# A minibinder and its variants against a DUF7768 protein

The target, a DUF7768 domain-containing protein from the Parcubacteria group: MTKVFIASRIGAKTKKQFEKNLNRMKAFARFALLQGYEPEATGIYYCQFMNDFDQKEREWGIERGQERLKECKEIWVLEDGMAFSEGVTRDRKIARENDLLERVWNVDTVENYLKGNDPYGYELWLKSK

The starting minibinder, 79 residues long: VSRADLIARAARFVLRRRRARRERDGDDDEPADGRAFVLTGNVADNVAAVRRLLRRSARSRRPWVTPAERARVERVLSA

Structure prediction before any mutation:
């Protein structure tokens, strides 16, 4: 399966918002898998054993994620009419520099797909709102 | 294999050639703006985007794809 980097915001000021961001990335990674792609969701992975609220550990996870991004074939981003976060903007720049294909998915498209095809992914998506 | 996947596959092929060309020969004299390459949910827009990418290759001092490779990509876009 083609490996695609899941560019979705993780970092947040509060634990509540961090958990919402994590649920959003999980749902988006499930969407990629259901489309027949192999999701590379480094934000989910590194936060299992690194403390994203410690600046030094946050920077460590970001550095590791950027190395894994370079090994992907595509970068996938969600579009909701708002500006992309600093982290997503940085990931898109690295992807462009490494000639990865960028695919932009509208949030309504992803939500409607999960609602109709993936009850668990839709639950995560709703929790991310 | 969906039409959208075939178009994405064609786009990845051309982008890999661009990367290989850049790594071998460095930057070319193509203007720097618009280097980001993006596909969306609109098939017609995506086909147009890949055709623009092929035109940029052809205008480059050292094109990224051969005429035969361009013809193969165009057959995919026209299907």
């Amino acid at each position: 399966m083609t490996k695609v980097f899941i560019a979705s915001r993780i970092g947040a000021k509060t634990k509540k918002q961090f958990e919402k961001n994590l649920n959003r990335m999980k749902a988006f990674a499930r969407f990629a898998l259901l489309q027949g792609y192999e999701p590379e969701a480094t934000g989910i992975y590194y936060c299992q054993f690194m403390n994203d609220f410690d600046q030094k550990e946050r920077e460590w996870g970001i550095e590791r994620g950027q190395e894994r991004l370079k090994e992907c074939k595509e970068i996938w981003v969600l579009e909701d009419g708002m500006a992309f976060s600093e982290g997503v903007t940085r990931d898109r720049k690295i992807a462009r520099e490494n000639d990865l294909l960028e695919r932009v998915w509208n949030v309504d498209t992803v939500e409607n797909y999960l609602k109709g095809n993936d009850p668990y992914g839709y639950e995560l998506w709703l929790k991310s709102k | 294999v969906s039409r959208a996947d075939l178009i994405a596959r064609a786009a990845r092929f051309v982008l890999r050639r661009r990367r290989a060309r850049r790594e071998r020969d460095g930057d070319d004299d193509e203007p720097a703006d618009g280097r980001a390459f993006v596909l969306t949910g609109n098939v017609a827009d995506n086909v147009a985007a890949v055709r623009r990418l092929l035109r940029r290759s052809a205008r480059s001092r050292r094109p990224w794809v051969t005429p035969a490779e361009r013809a193969r990509v165009e057959r995919v876009l026209s299907a």

The site on the target included strand residues E74 and L101 to V104, helical residues K70 and R96 to N98, and loop residues T2, Y37, C72, K73, D99 and L100. It was a mixed surface, with acidic and basic side chains alongside hydrophobic ones.

All structures and outcomes described here came from computational prediction, and none was measured. Each design was compared with the running best, and its changes were carried forward only if it ranked higher.

## The first helix and its polar neighbors

Carrying D5E, the binder was predicted to attach to the target far more firmly. The starting design could not be placed on the target with any confidence. With glutamate at this position, early in the binder's first helix, a defined complex appeared: E5 formed a salt bridge with target R103, and it lay against target Y37 and hydrogen-bonded to it. Glutamate has the same charge as aspartate but is one methylene longer, so the extra reach probably brought these partners within range. D5E became the running best.

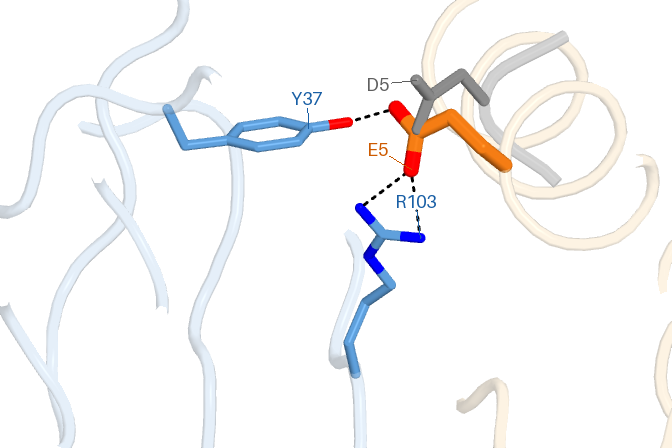
D5E with target Y37 and R103, showing the old side chain in gray, the new one in orange and the target's residues in blue. Each close-up shows one of several predicted models, with close polar atoms joined by dashes; the discussion ignores those that don't recur across predictions.

With R22H, farther along the same helix, binding was expected to be severely compromised. Binder R22 had formed a salt bridge with target D99, and with histidine there the model no longer settled on a reliable complex. Histidine is shorter than arginine and mostly uncharged at neutral pH, which likely made it a poor partner for the aspartate. R22 was retained.

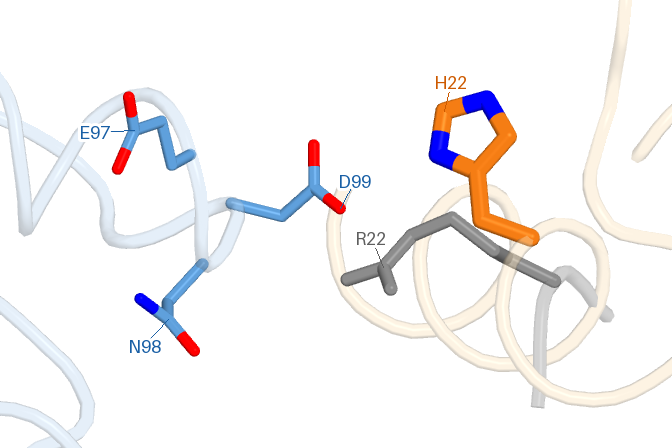
R22H with target E97, N98 and D99.

E5F+R35H probably impaired binding, and by a large predicted margin. Binder E5 had engaged target Y37 and R103, whereas R35, in a binder loop, had only grazed target R96, E97 and D99. The variant had no dependable placement on the target. Phenylalanine can supply neither the salt bridge nor the hydrogen bond of glutamate, making E5F the likelier cause, although the two changes were not tested separately. Neither was kept.

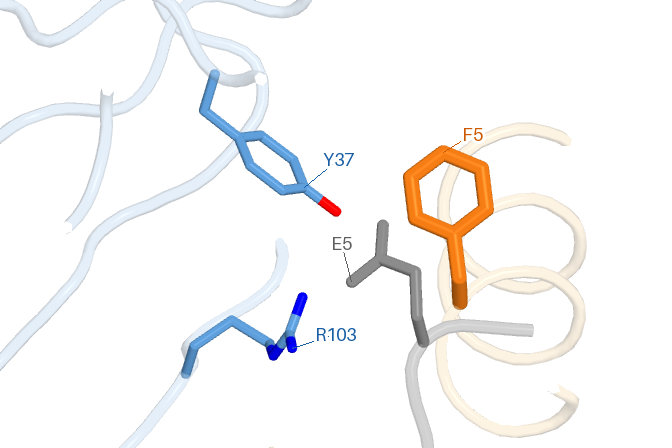
E5F with target Y37 and R103.

## The strand pairing and the periphery

The modeled complex suggested that F37V, versus the running best, greatly tightened binding. Position 37 lay in the binder's first strand, where both phenylalanine and valine rested against target L101 and hydrogen-bonded, backbone to backbone, with target E102. The new contact appeared elsewhere, as A11 of the binder's helix now also met target L101. Valine is small and branched at its beta carbon, a shape that suits strands, so it may have steadied the pairing while letting the helix settle closer. F37V joined D5E in the running best.

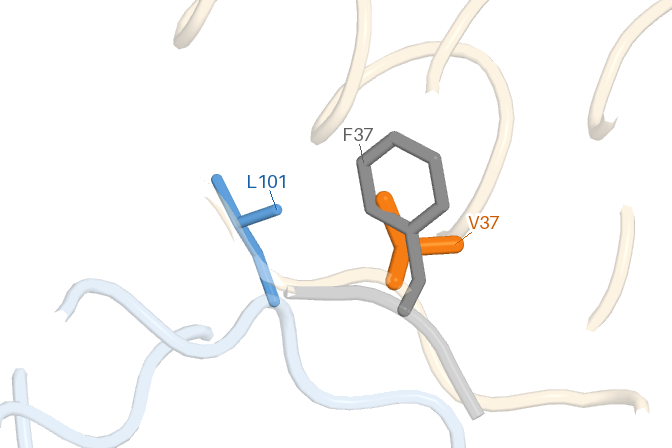
F37V with target L101.

For A4N+S60R, the computed verdict was an improved binder. Position 4 sat in the binder's first helix and position 60 in a loop, and neither made a lasting contact with the target before or after. The contacts therefore did not explain the gain, and neither change could be credited alone. Both were carried forward, giving a running best of D5E+F37V+A4N+S60R.

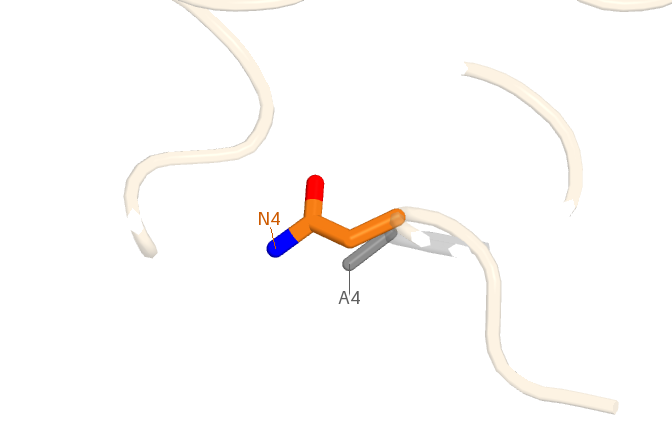
A4N, with no target residue near enough to be drawn.

Carrying G34A, the binder was predicted to attach with about equal firmness. G34, in the loop before the binder's strand, had brushed target R96, and alanine made no consistent contact. Adding a methyl group restricts the backbone, but neither glycine's flexibility nor its faint contact seemed to matter much here. The running best kept G34.

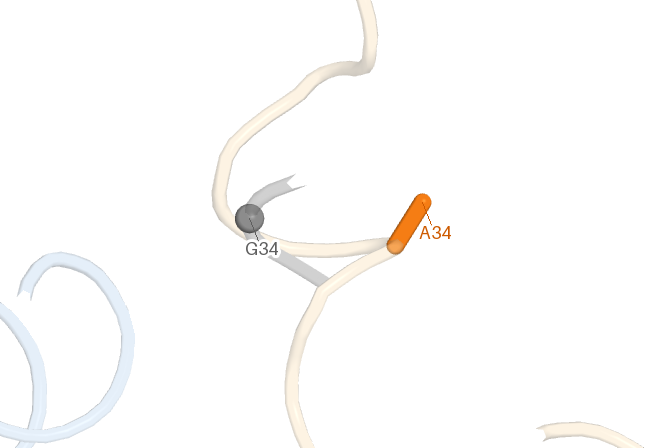
G34A, with the old binder laid onto the new pose and no target residue near enough to be drawn.

## Along the face of the helix

With R19H, binding was expected to be essentially untouched. Binder R19 had hydrogen-bonded to the backbone of target K70 and N98 and leaned on target D99. Histidine lost the bond to K70 but kept the one to N98, nestled against N98 and D99, and hydrogen-bonded to D99. Binder R22 also gained contact with target D99 and a hydrogen bond to the backbone of target E97. These additions brought no advantage, a reminder that a busier interface need not be a better one. The change was not kept.

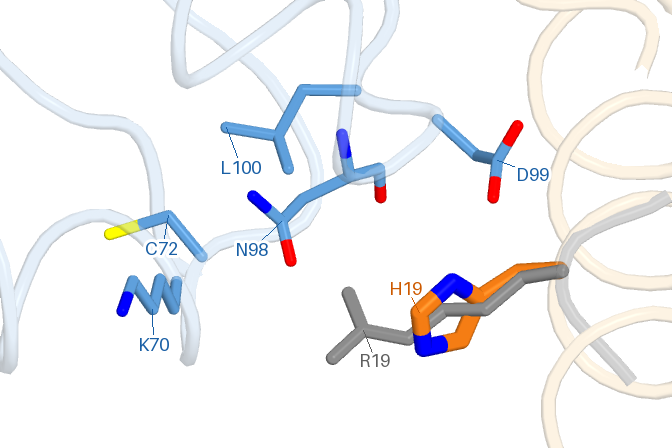
R19H with target K70, C72, N98, D99 and L100.

R16I made no appreciable difference to predicted binding. Arginine and isoleucine both lay against target K73, which suggested that this helix position offered the lysine a hydrocarbon surface and did not need a charge. Elsewhere, binder R12 gained a hydrogen bond to target Y37 and binder R19 came against target N98, without a net benefit. R16 stayed.

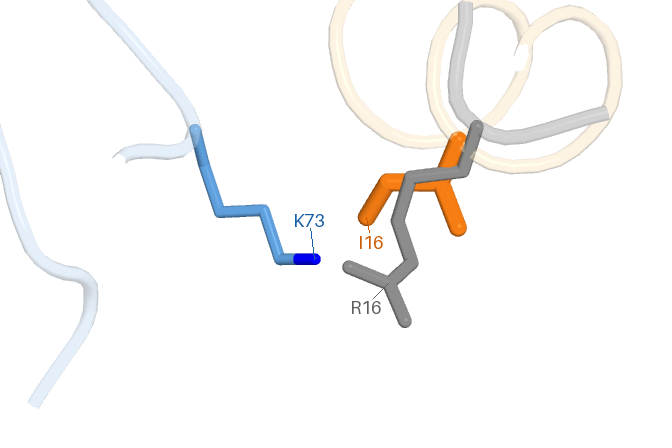
R16I with target K73.

The modeled complex suggested that A8V left binding about where the running best had it. Binder A8, roughly one helical turn from E5, sat against target R103, and valine did the same. There was apparently room for a slightly larger hydrophobic side chain but no reward for it, so alanine remained.

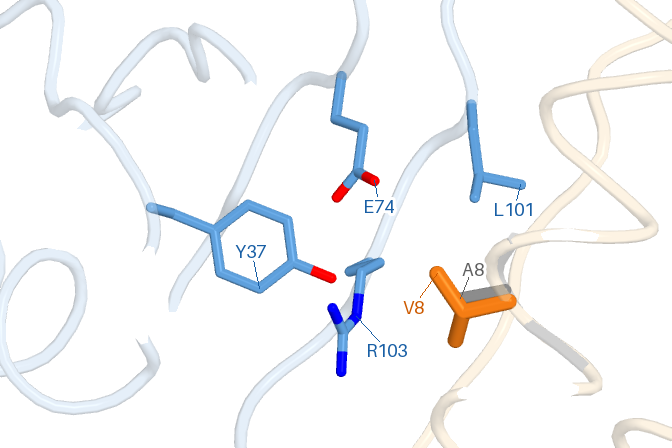
A8V with target Y37, E74, L101 and R103.

For E5Y+R12A, the computed verdict was an impaired binder. Tyrosine at binder position 5 still touched target Y37, but it lost the hydrogen bond to that residue and the salt bridge with target R103. Binder R12 had stretched across target T2, K73 and E74 and paired with the charge of E74, whereas alanine scarcely reached target E74 and L101. Both changes removed interactions, so either or both could have caused the decline. The pair was set aside.

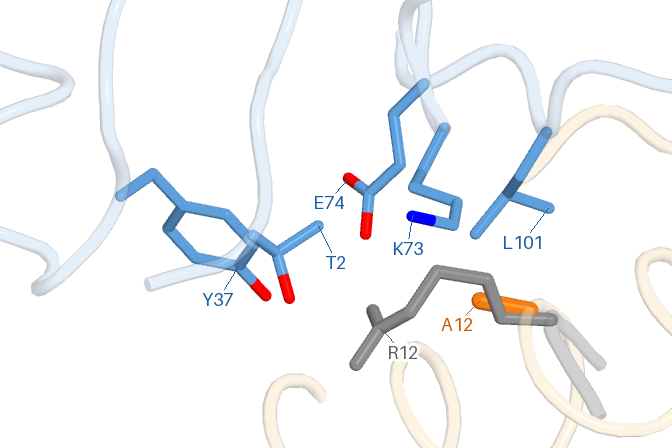
R12A with target T2, Y37, K73, E74 and L101.

## The binder loop beside target R96

Carrying A36G, the binder was predicted to hold the target about as firmly as before. Binder A36 had rested on target R96, and removing its methyl group left only a glancing touch. That small contact seemed to contribute little, and the running best was unchanged.

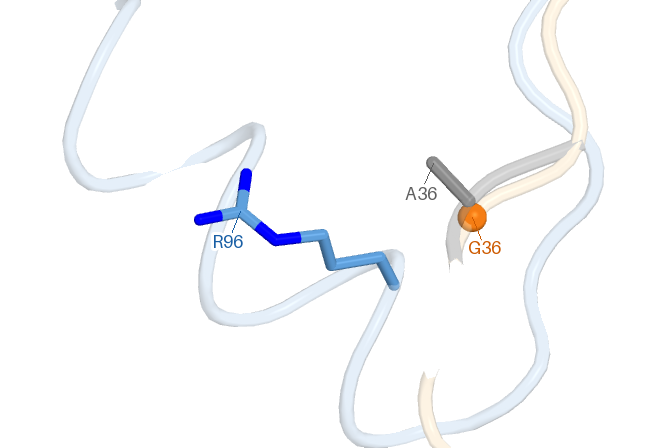
A36G with target R96.

With R35F, binding was expected to stay much the same. In the running best, R35 only skimmed target R96, and phenylalanine found no stable partner. An aromatic ring generally helps when it has a surface to bury itself against, and this loop position appeared to offer none. The change was not carried forward.

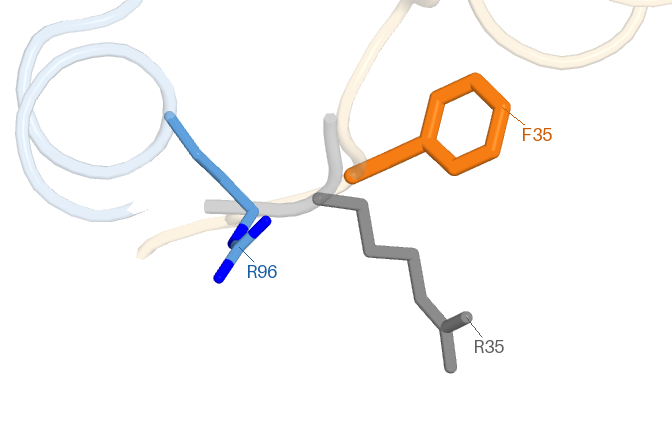
R35F with target R96.

## The helix over the target's strands and loops

A8L probably impaired binding, and the predicted loss was large. Leucine still met target R103, but binder E5 no longer lay against target Y37, and binder R19 lost its hydrogen bond to the backbone of target N98. Since alanine and valine had both fitted, the longer leucine may have exceeded the available space and shifted the helix. That would explain how one side chain disturbed a contact several turns away. A8 was retained.

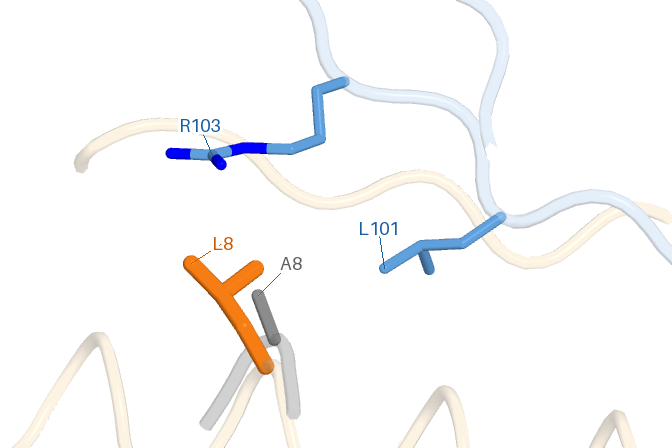
A8L with target L101 and R103.

The modeled complex suggested that R18N, versus the running best, loosened binding. Binder R18 had formed a salt bridge with target D99, while the short, neutral asparagine made no persistent contact. Binder R35 took up a salt bridge with D99, and binder R19 lost its bond to the backbone of target K70. The substitute bridge from the loop apparently could not make up for the one from the helix. As with R22H, the result pointed to a preference for long, positive helix side chains at D99, and R18 stayed.

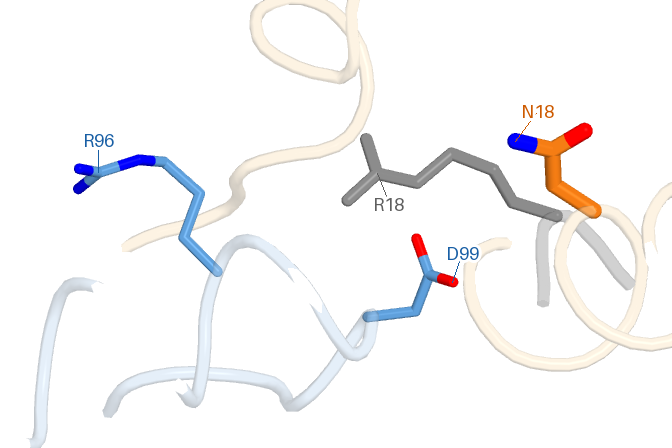
R18N with target R96 and D99.

For R12V, the computed verdict was a roughly equivalent binder. Valine gave up the salt bridge with target E74 and the contact with target T2, but it fitted against target K73, E74 and L101. The salt bridge thus seemed dispensable, perhaps because hydrophobic contact replaced it. This did not settle the earlier E5Y+R12A result, since alanine had offered much less contact than valine. The running best kept R12.

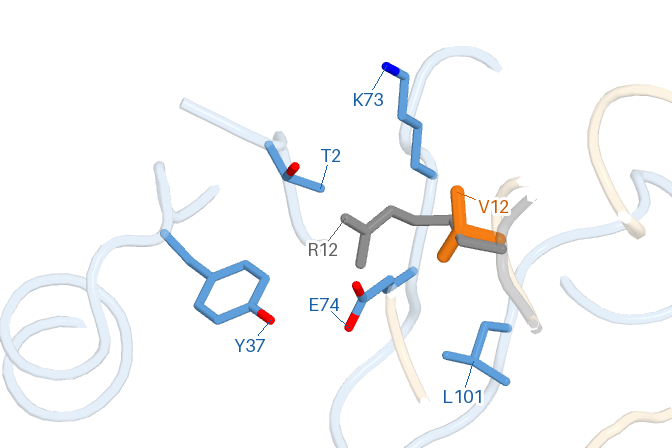
R12V with target T2, Y37, K73, E74 and L101.

Carrying R12N+T40L, the binder was predicted to attach less firmly. Asparagine at binder position 12 hydrogen-bonded to target E74 and touched target L101, but lacked the close fit against K73 and E74 that arginine and valine had shared. In the loop after the binder's strand, leucine pressed against target V104, which threonine had hardly reached. Poorer packing at position 12 was a plausible cause, but T40L was never tested alone and might have helped or hurt. Neither change was kept.

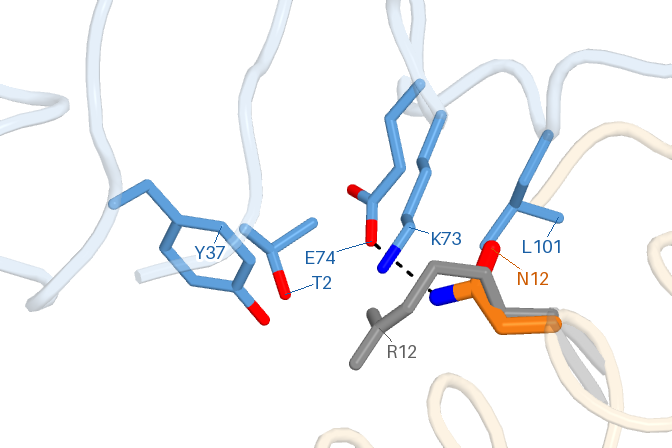
R12N with target T2, Y37, K73, E74 and L101.

With R19Q, binding was expected to be largely unaffected. Glutamine stayed against target D99 but lost the hydrogen bonds to the backbone of target K70 and N98. Together with R19H, this suggested that binder position 19 needed neither its charge nor those bonds. It also made their loss an unlikely sole explanation for the A8L and R18N results. The running best stood.

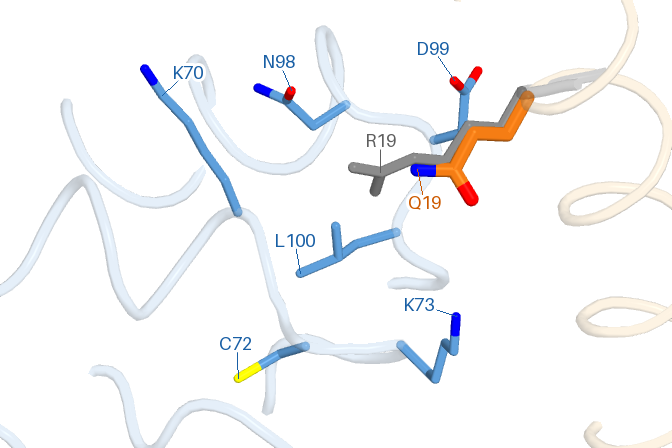
R19Q with target K70, C72, K73, N98, D99 and L100.

## The whole interface

The best design overall was D5E+F37V+A4N+S60R. It ranked far above the start in predicted binding, and its interface was modeled with confidence.

Its sequence: VSRNELIARAARFVLRRRRARRERDGDDDEPADGRAVVLTGNVADNVAAVRRLLRRSARRRRPWVTPAERARVERVLSA

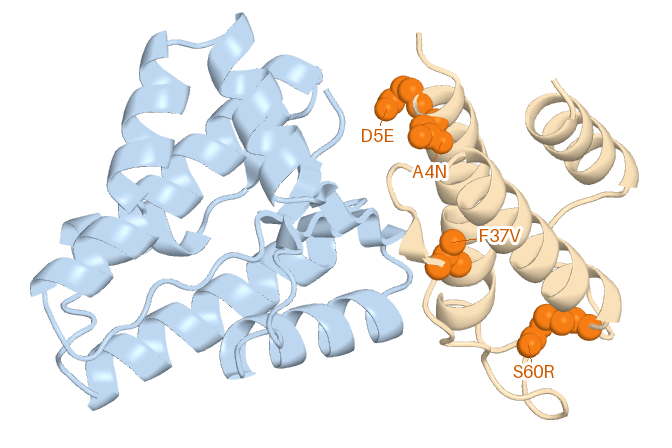
The whole final complex, with the target in pale blue, the binder in pale orange and the side chains that differ from the start as orange spheres.

Against this target, the predictions favored a helix with charged anchors near both ends, next to a strand paired with the target's own. One anchor was glutamate at binder position 5, reaching target Y37 and R103. The other was arginine at binder positions 18 and 22, both facing target D99. Binder A11, L15, V37 and L39 gathered around target L101, while V37 and L39 made backbone hydrogen bonds with the target strand bearing E102 and V104, and binder V38 lay against target E102. Of this hydrophobic group only position 37 was varied, and valine was strongly preferred to phenylalanine.

The predictions also favored a small side chain, alanine or valine, at binder position 8, and accepted arginine or valine against target K73 and E74 at position 12. Binder positions 16, 19 and 34 to 36 tolerated the single changes tried, and N4 with R60 helped as a pair for no visible reason. The choices to avoid in the binder were aspartate at 5, leucine at 8, phenylalanine at 37, and shorter, uncharged side chains at 18 or 22. Aromatic residues at 5 and alanine or asparagine at 12 also looked unfavorable, although each was seen only alongside another change.